# Substitutions in a minibinder against a response regulatory domain

The surface that the binder covered was mostly helical, with a few loop residues alongside. It belonged to our target, the response regulatory domain of hybrid signal transduction histidine kinase H from Dictyostelium discoideum.

The target sequence: KIMVAEDSLVNQKVACRFLTKLGYKKEEIIFVVNGQQAIDHIENVEMVDVILMDMQMPEVDGCEATTRIRMRYPTTGPHIIGLTANAFNEDKDKCLLSGMCHYLAKPVKMDILAVELKRAW

The starting binder, 78 residues long: SERKKEIKALKKRLKKLEKYAKEYNKLAKKLAKLELKEAKSKEDKKEVKKQYKAFVKFAKKRYRKFKKKVLKEIKALA

Predicted complex (target, then binder):
């Protein structure tokens, strides 16, 4: 199961298109619009294997969400890949310190996404 | 010079790394305190403390790793 935490429904559709092209079924893909929904899903519905975590989300940003997940699941939690605007580079350090495994610069390229997903598995 | 500008930026990055590490440690401590208040049994409280200790160790290791990398870059430019 893969979760995509992204506040833009248009970007969610793009991510869905990329993931289905990579061979994931739509029912294997979970979409949430903020970090709180990501946490709530993991706690109340099911654990996921990978989270694509957008750093720039309203209310609970990706770094705070990652920290909360790592607090609850320090060794058993999902593989978390941050989606950052690398042009502003300081977000990289914030993401990695929060407990993310990797990060990808926006706009996300499909070939790069495929590589990082293989690393998660 | 360009070298001095790079060193100044790296020193600023070190300050930001420390700031972020402190922010995450404060958040983790707050969350651990809340979970301890919500815990209903001795076993649950023990698990919260174990998870908090594991996070502190994880966060410290990550901070030291990134700090070391930045210091190495400054040394290489000096």
């Amino acid at each position: 199961k893969i979760m995509v935490a992204e506040d833009s429904l248009v970007n969610q559709k793009v991510a869905c298109r990329f993931l289905t092209k990579l061979g994931y079924k739509k029912e294997e893909i979970i979409f949430v619009v903020n970090g709180q929904q990501a946490i709530d899903h993991i706690e109340n519905v099911e654990m996921v294997d990978v989270i694509l975590m957008d750093m720039q989300m309203p209310e609970v940003d990706g770094c705070e969400a990652t920290t909360r997940i790592r607090m609850r699941y320090p060794t058993t939690g999902p593989h978390i890949i941050g989606l950052t605007a690398n042009a502003f580079n300081e977000d990289k350090d914030k993401c990695l310190l929060s407990g993310m495994c990797h990060y990808l610069a926006k706009p996300v390229k499909m070939d790069i996404l495929a590589v990082e997903l293989k690393r998660a598995w | 010079s360009e070298r001095k500008k790079e060193i100044k930026a790296l020193k600023k990055r070190l300050k930001k790394l420390e700031k972020y590490a402190k922010e995450y440690n404060k958040l983790a401590k707050k969350l651990a305190k809340l979970e301890l208040k919500e815990a209903k049994s001795k076993e649950d409280k023990k698990e919260v403390k174990k998870q908090y200790k594991a996070f502190v160790k994880f966060a410290k290791k990550r901070y030291r790793k990134f700090k070391k990398k930045v210091l190495k870059e400054i040394k290489a430019l000096a």

Every structure and outcome here came from a computational model judging predicted interfaces, and nothing was measured. Each design was made from, and compared with, the best one so far, which I'll call the baseline. At the outset, the model could not place the binder on the target with confidence.

## Y20N

We began in the binder's first helix with Y20N, which gave a poorer predicted binder. Asparagine is smaller and more polar than tyrosine, but neither version was reliably docked, so contacts could not explain the result.

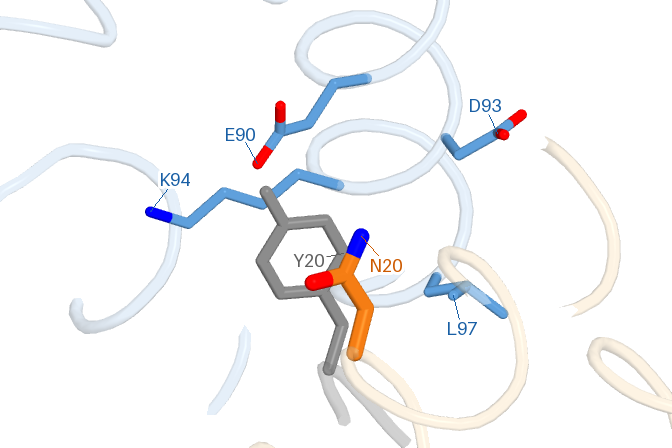
Y20N near target Glu90, Asp93, Lys94 and Leu97, with the old side chain gray, the new one orange and target residues blue. These views use one predicted model apiece and draw its polar contacts as dashes; some don't hold up in repeat predictions, and the text doesn't count them.

## Y20M

At the same position, Y20M was predicted to be harmful. Methionine offered a flexible, nonpolar chain in place of the ring, but the placement stayed uncertain, and so did the reason.

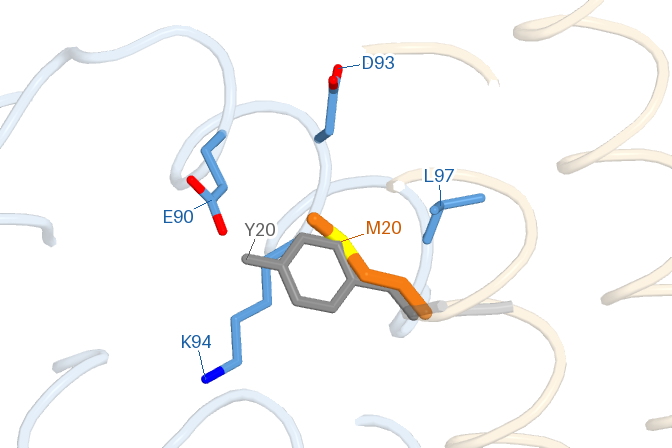
Y20M beside target Glu90, Asp93, Lys94 and Leu97.

## F66L

In the second helix, F66L made the design far more likely to bind, by the model. The binder now took up a well-defined position, its Leu66 resting against target Leu96 and Leu97. Leucine may have fitted this hydrophobic patch better than the bulkier ring, although phenylalanine had no trustworthy contacts to compare. This design became the baseline.

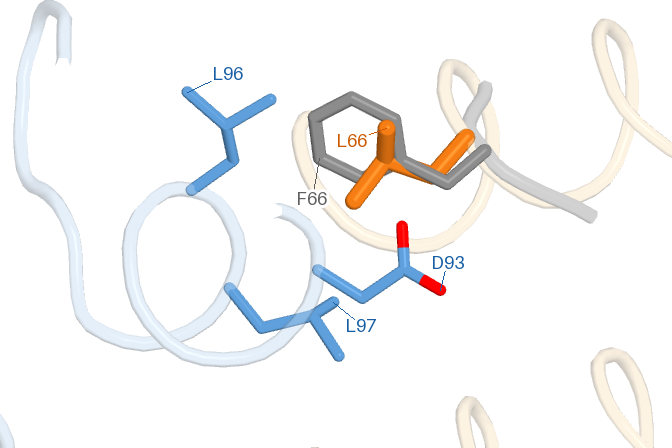
F66L with target Asp93, Leu96 and Leu97.

## L31E

With L31E, in the first helix, the modelled interaction got stronger. Leucine had simply leaned on target Arg68. Glutamate lay against Arg68, Met71 and Arg72 and formed salt bridges with the arginines, suggesting that a negative charge suited this basic patch.

Elsewhere, binder Tyr24, Glu35 and Phe58 gained contact with target Lys94, Arg72 and Pro74, respectively, while binder Leu27 left target Thr67. The substitution was carried forward.

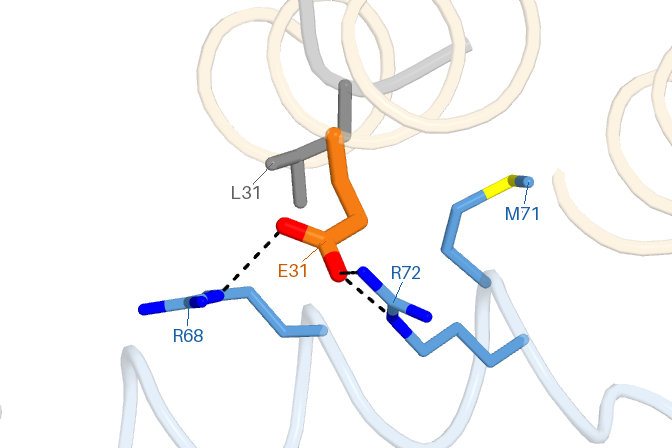
L31E with target Arg68, Met71 and Arg72.

## A21T

A21T, in the first helix, was predicted to be harmless. Alanine and threonine both just grazed target Leu97. Binder Tyr20 took over from binder Tyr63 against that leucine, and binder Tyr24 traded packing on target Lys94 for a hydrogen bond to its backbone. These exchanges may have cancelled out, and the baseline stood.

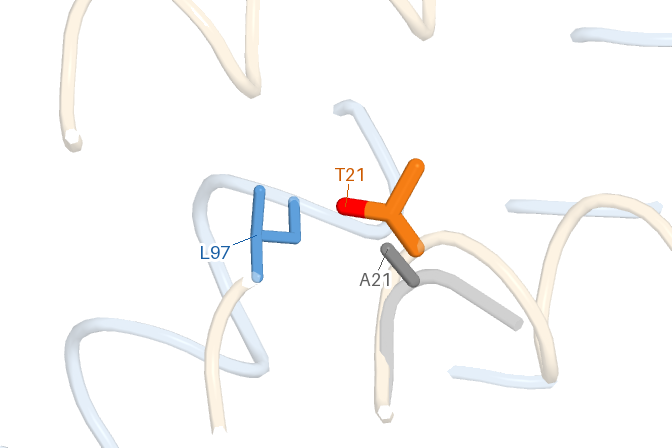
A21T next to target Leu97.

## E38S

E38S left the modelled interaction about the same. Neither side chain at this first-helix position kept a lasting hold on the target, which probably explained the indifference. Serine was not adopted.

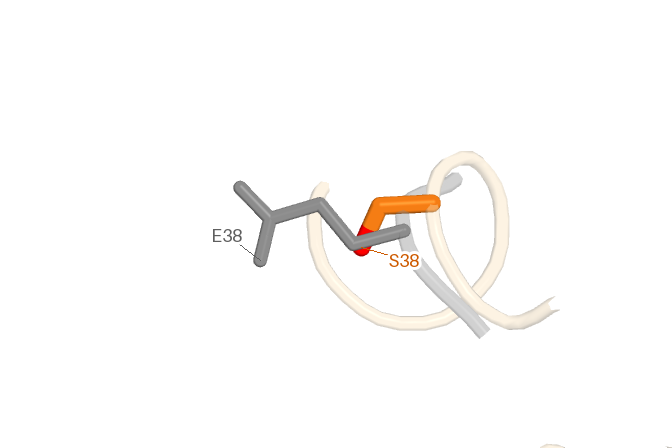
E38S, with no target residue near enough to draw.

## E31W

Back at position 31, E31W produced a design expected to be a weaker binder. Tryptophan lay against target Glu64 and Arg68, but gave up glutamate's salt bridges and its packing on Met71 and Arg72. Binder Lys16, Glu35 and Phe58 also lost packing. A large neutral ring was apparently no replacement for the charge, and glutamate stayed.

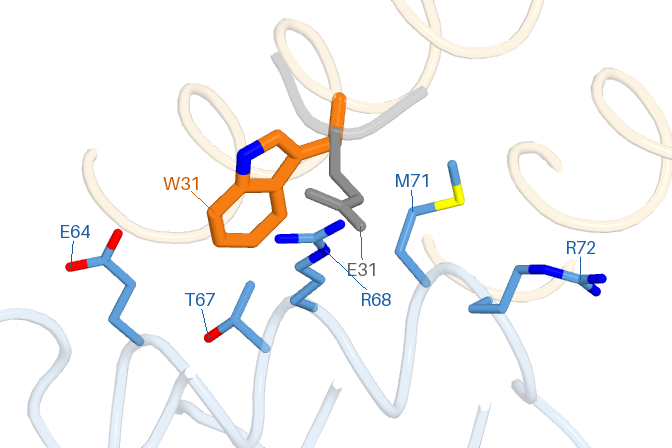
E31W among target Glu64, Thr67, Arg68, Met71 and Arg72.

## L27F, A28S and K69W

L27F and A28S in the first helix, together with K69W in the second, gave a far poorer predicted binder. Previously, binder Leu27 had touched target Glu64 and binder Ala28 had touched target Met71, while binder Lys69 had no regular partner. Afterwards, the binder could no longer be placed reliably. Added bulk or polarity might have disturbed the fit, but no single substitution could be blamed, and none was kept.

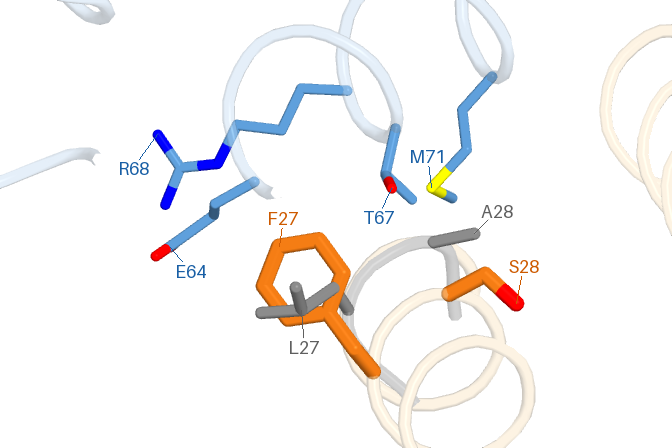
L27F and A28S with target Glu64, Thr67, Arg68 and Met71.

## Y24L

After Y24L, in the first helix, the modelled interaction got much weaker. Tyrosine had spanned target Cys63, Thr67, Lys94, Leu97 and Ser98, whereas leucine reached only Leu97 and Ser98. Binder Leu27 picked up Thr67, but binder Glu31 lost target Met71 and Arg72, including the salt bridge to the latter. The long aromatic side chain seemed to tie separate parts of the site together, and it was retained.

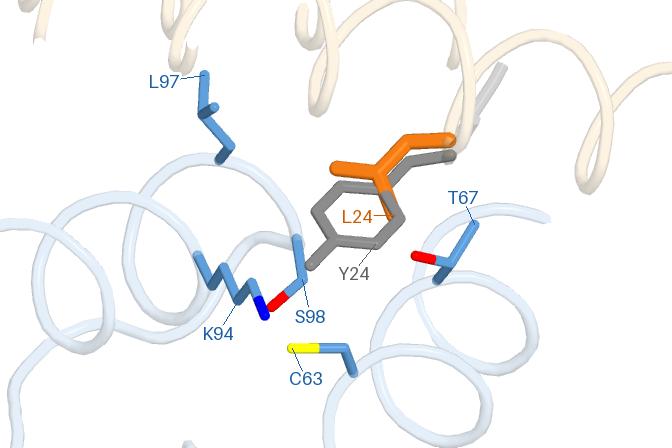
Y24L with target Cys63, Thr67, Lys94, Leu97 and Ser98.

## L27I, E35L and A39S

The combination of L27I, E35L and A39S was predicted to be helpful. In the first helix, Leu27 had reached only target Glu64, and isoleucine added Thr67 and Arg68. Binder Leu35 kept glutamate's packing against target Arg72 without its salt bridge. Binder position 39, in the loop, had no consistent contact either way.

Broader packing by the branched isoleucine was a plausible explanation, but no design isolated it. All three substitutions entered the baseline.

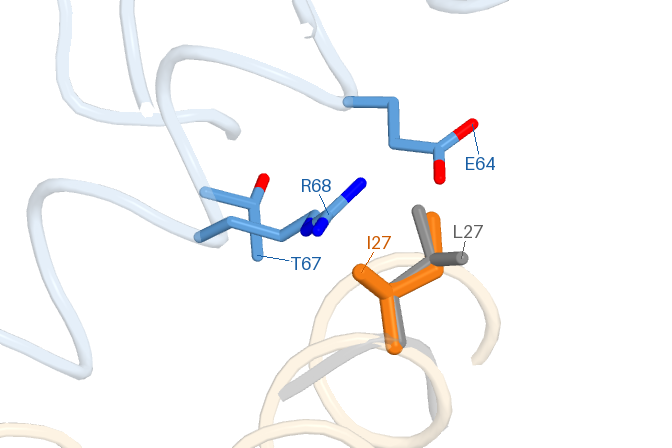
L27I against target Glu64, Thr67 and Arg68.

## R13Y, E31Y and R62H

With R13Y, E31Y and R62H, the design was much less likely to bind, by the model. Binder Arg13, in the first helix, had formed a salt bridge with target Asp93; tyrosine instead hydrogen-bonded to it and to the backbone of Asn89 and Glu90. Binder Tyr31 hydrogen-bonded to target Glu43 but lacked glutamate's salt bridges.

In the second helix, Arg62 had hydrogen-bonded to the backbone of target Leu97, whereas histidine only brushed Leu96 and Leu97. Binder Phe58 also left target Pro74 and Thr75. The new contacts apparently could not repay these combined losses, and the baseline held.

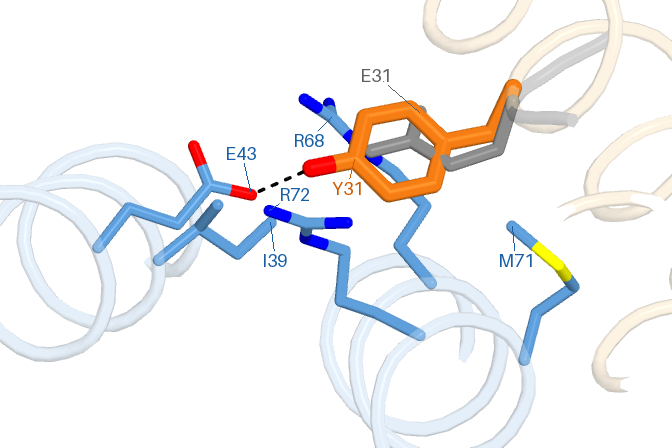
E31Y with target Ile39, Glu43, Arg68, Met71 and Arg72.

## Y20N on the current baseline

Y20N came up again, and this time it was predicted to be harmless. Tyrosine had hydrogen-bonded to target Glu90 and rested on Glu90 and Lys94; asparagine kept only Lys94. Since the same substitution had set back the starting design, its cost seemed to depend on the rest of the binder. It was not carried forward.

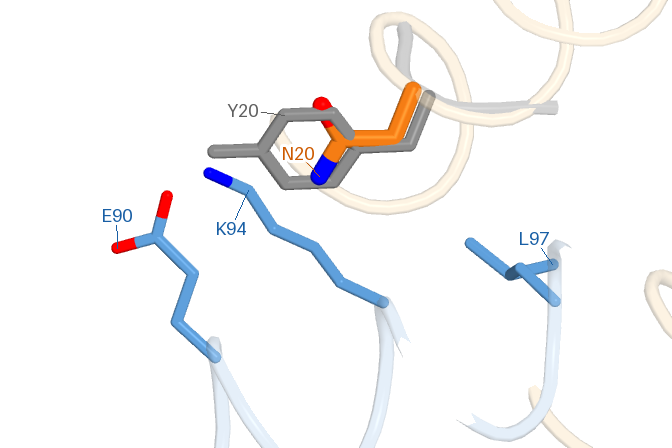
Y20N with target Glu90, Lys94 and Leu97.

## L34R

L34R, in the first helix, gave an equally good predicted binder and was not kept. Leucine had skimmed target Arg72, and the new arginine sat near the like charge of target Arg68. Perhaps solvent softened the repulsion at this edge of the interface.

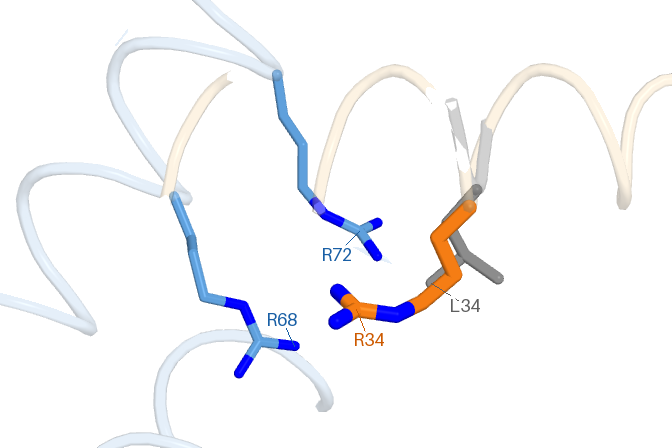
L34R near target Arg68 and Arg72.

## L34M

The modelled interaction hardly changed with L34M. Like leucine, methionine made only glancing contact with target Arg72, again suggesting a peripheral position. Leucine remained.

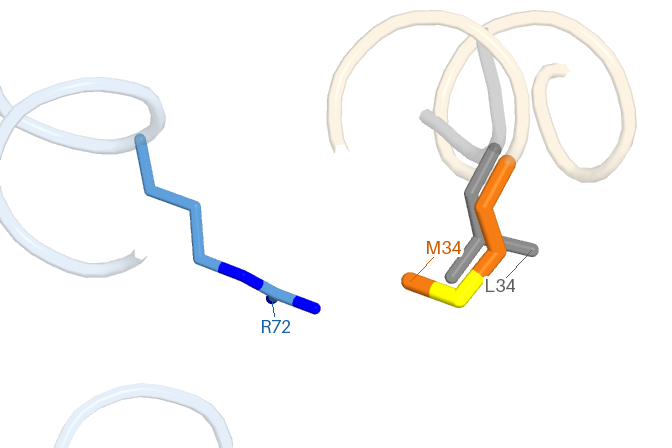
L34M near target Arg72.

## K49R

K49R, in the second helix, left the design about as likely to bind, by the model. The positive charge was preserved, and neither residue engaged the target steadily. The baseline was unchanged.

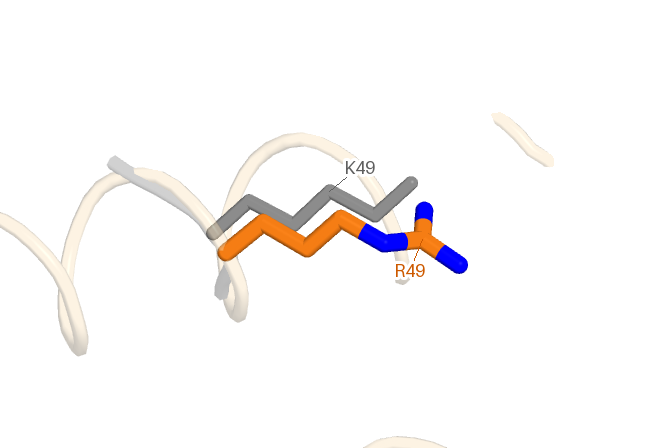
K49R, with no target residue close enough to show.

## E31D

With E31D, the design was expected to bind about as strongly as the baseline. The shorter aspartate stopped packing on target Arg72 but kept the salt bridges to Arg68 and Arg72, and binder Leu35 gained target Met71. Taken with leucine and tryptophan at this position, that suggested charge mattered more than length. Glutamate stayed in place.

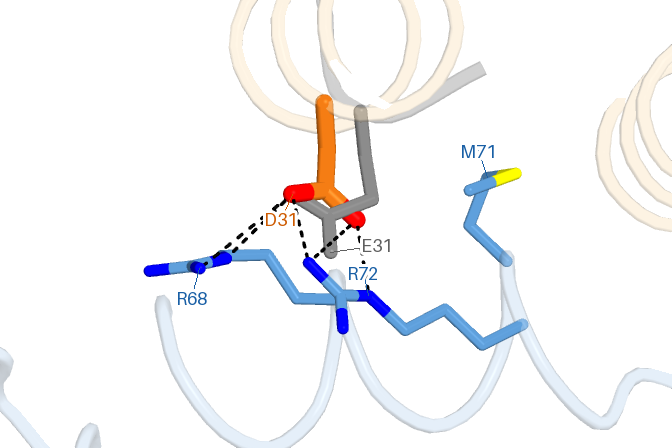
E31D with target Arg68, Met71 and Arg72.

## V48I, A54L and R62M

V48I, A54L and R62M, all in the second helix, were together predicted to be harmful. Binder position 48 lost a faint contact with target Met71, while position 54 stayed against target Pro74. Binder Met62 settled on target Leu96 and Leu97, but could not make arginine's hydrogen bond to the backbone.

Binder Leu35 gained target Met71, yet binder Phe58 lost target Pro74 and Thr75, and binder Tyr63 lost target Leu97. Any of these losses might have contributed, and the set was dropped.

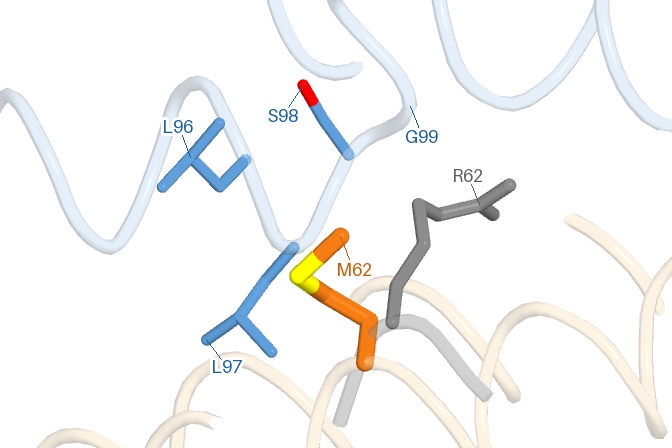
R62M with target Leu96, Leu97, Ser98 and Gly99.

## L17D, Y20F and F55M

L17D and Y20F in the first helix, with F55M in the second, gave a design expected to be a far weaker binder. Binder Leu17 had lain against target Asp93 and Leu97, binder Tyr20 had hydrogen-bonded to target Glu90, and binder Phe55 had covered target Thr67, Arg70 and Met71.

The new design had no dependable placement. An aspartate beside Asp93 could have been repelled, but the missing hydroxyl at binder position 20 and the missing ring at 55 could also have mattered. None was kept.

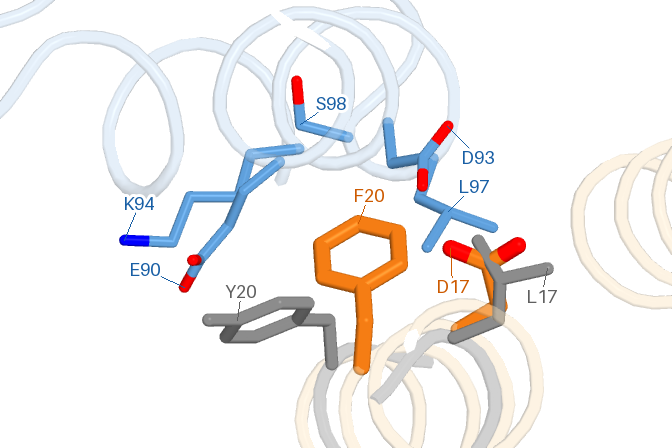
Y20F and L17D laid onto the earlier design's pose, with target Glu90, Asp93, Lys94, Leu97 and Ser98.

## The resulting design

The best design overall carried F66L, L31E, L27I, E35L and A39S. It was a far better predicted binder than the start, with a confidently modelled interface.

Its sequence: SERKKEIKALKKRLKKLEKYAKEYNKIAKKEAKLLLKESKSKEDKKEVKKQYKAFVKFAKKRYRKLKKKVLKEIKALA

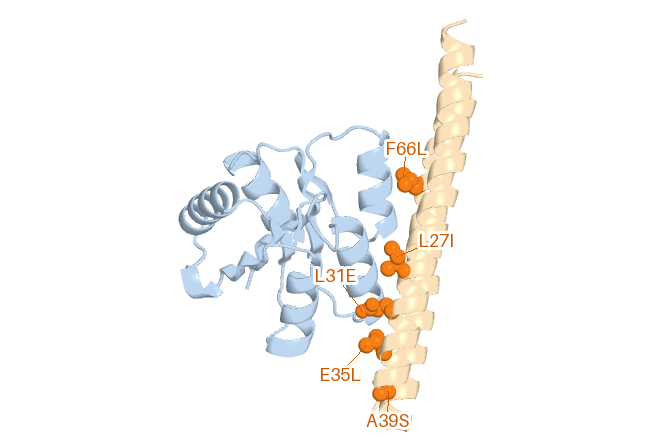
The whole final complex, with the target pale blue, the binder pale orange and side chains that differ from the start as orange spheres.

## What this target wanted from a binder

So what did the predictions favor? The clearest lessons came from single substitutions in the binder: leucine rather than phenylalanine at 66, against target Leu96 and Leu97; an acidic side chain at 31, facing target Arg68 and Arg72; and tyrosine at 24, reaching from target Cys63 to Ser98.

Grouped substitutions gave less certain support to binder Ile27, Leu17 and Phe55 for packing, Arg13 for pairing with target Asp93, and Arg62 for bonding to the target backbone. Binder positions 21, 34, 38 and 49 tolerated what was tried.

The predictions argued against shortening binder Tyr24 to leucine or putting a neutral residue at 31 and, more tentatively, against placing an acid beside target Asp93 or giving up the binder's interface arginines.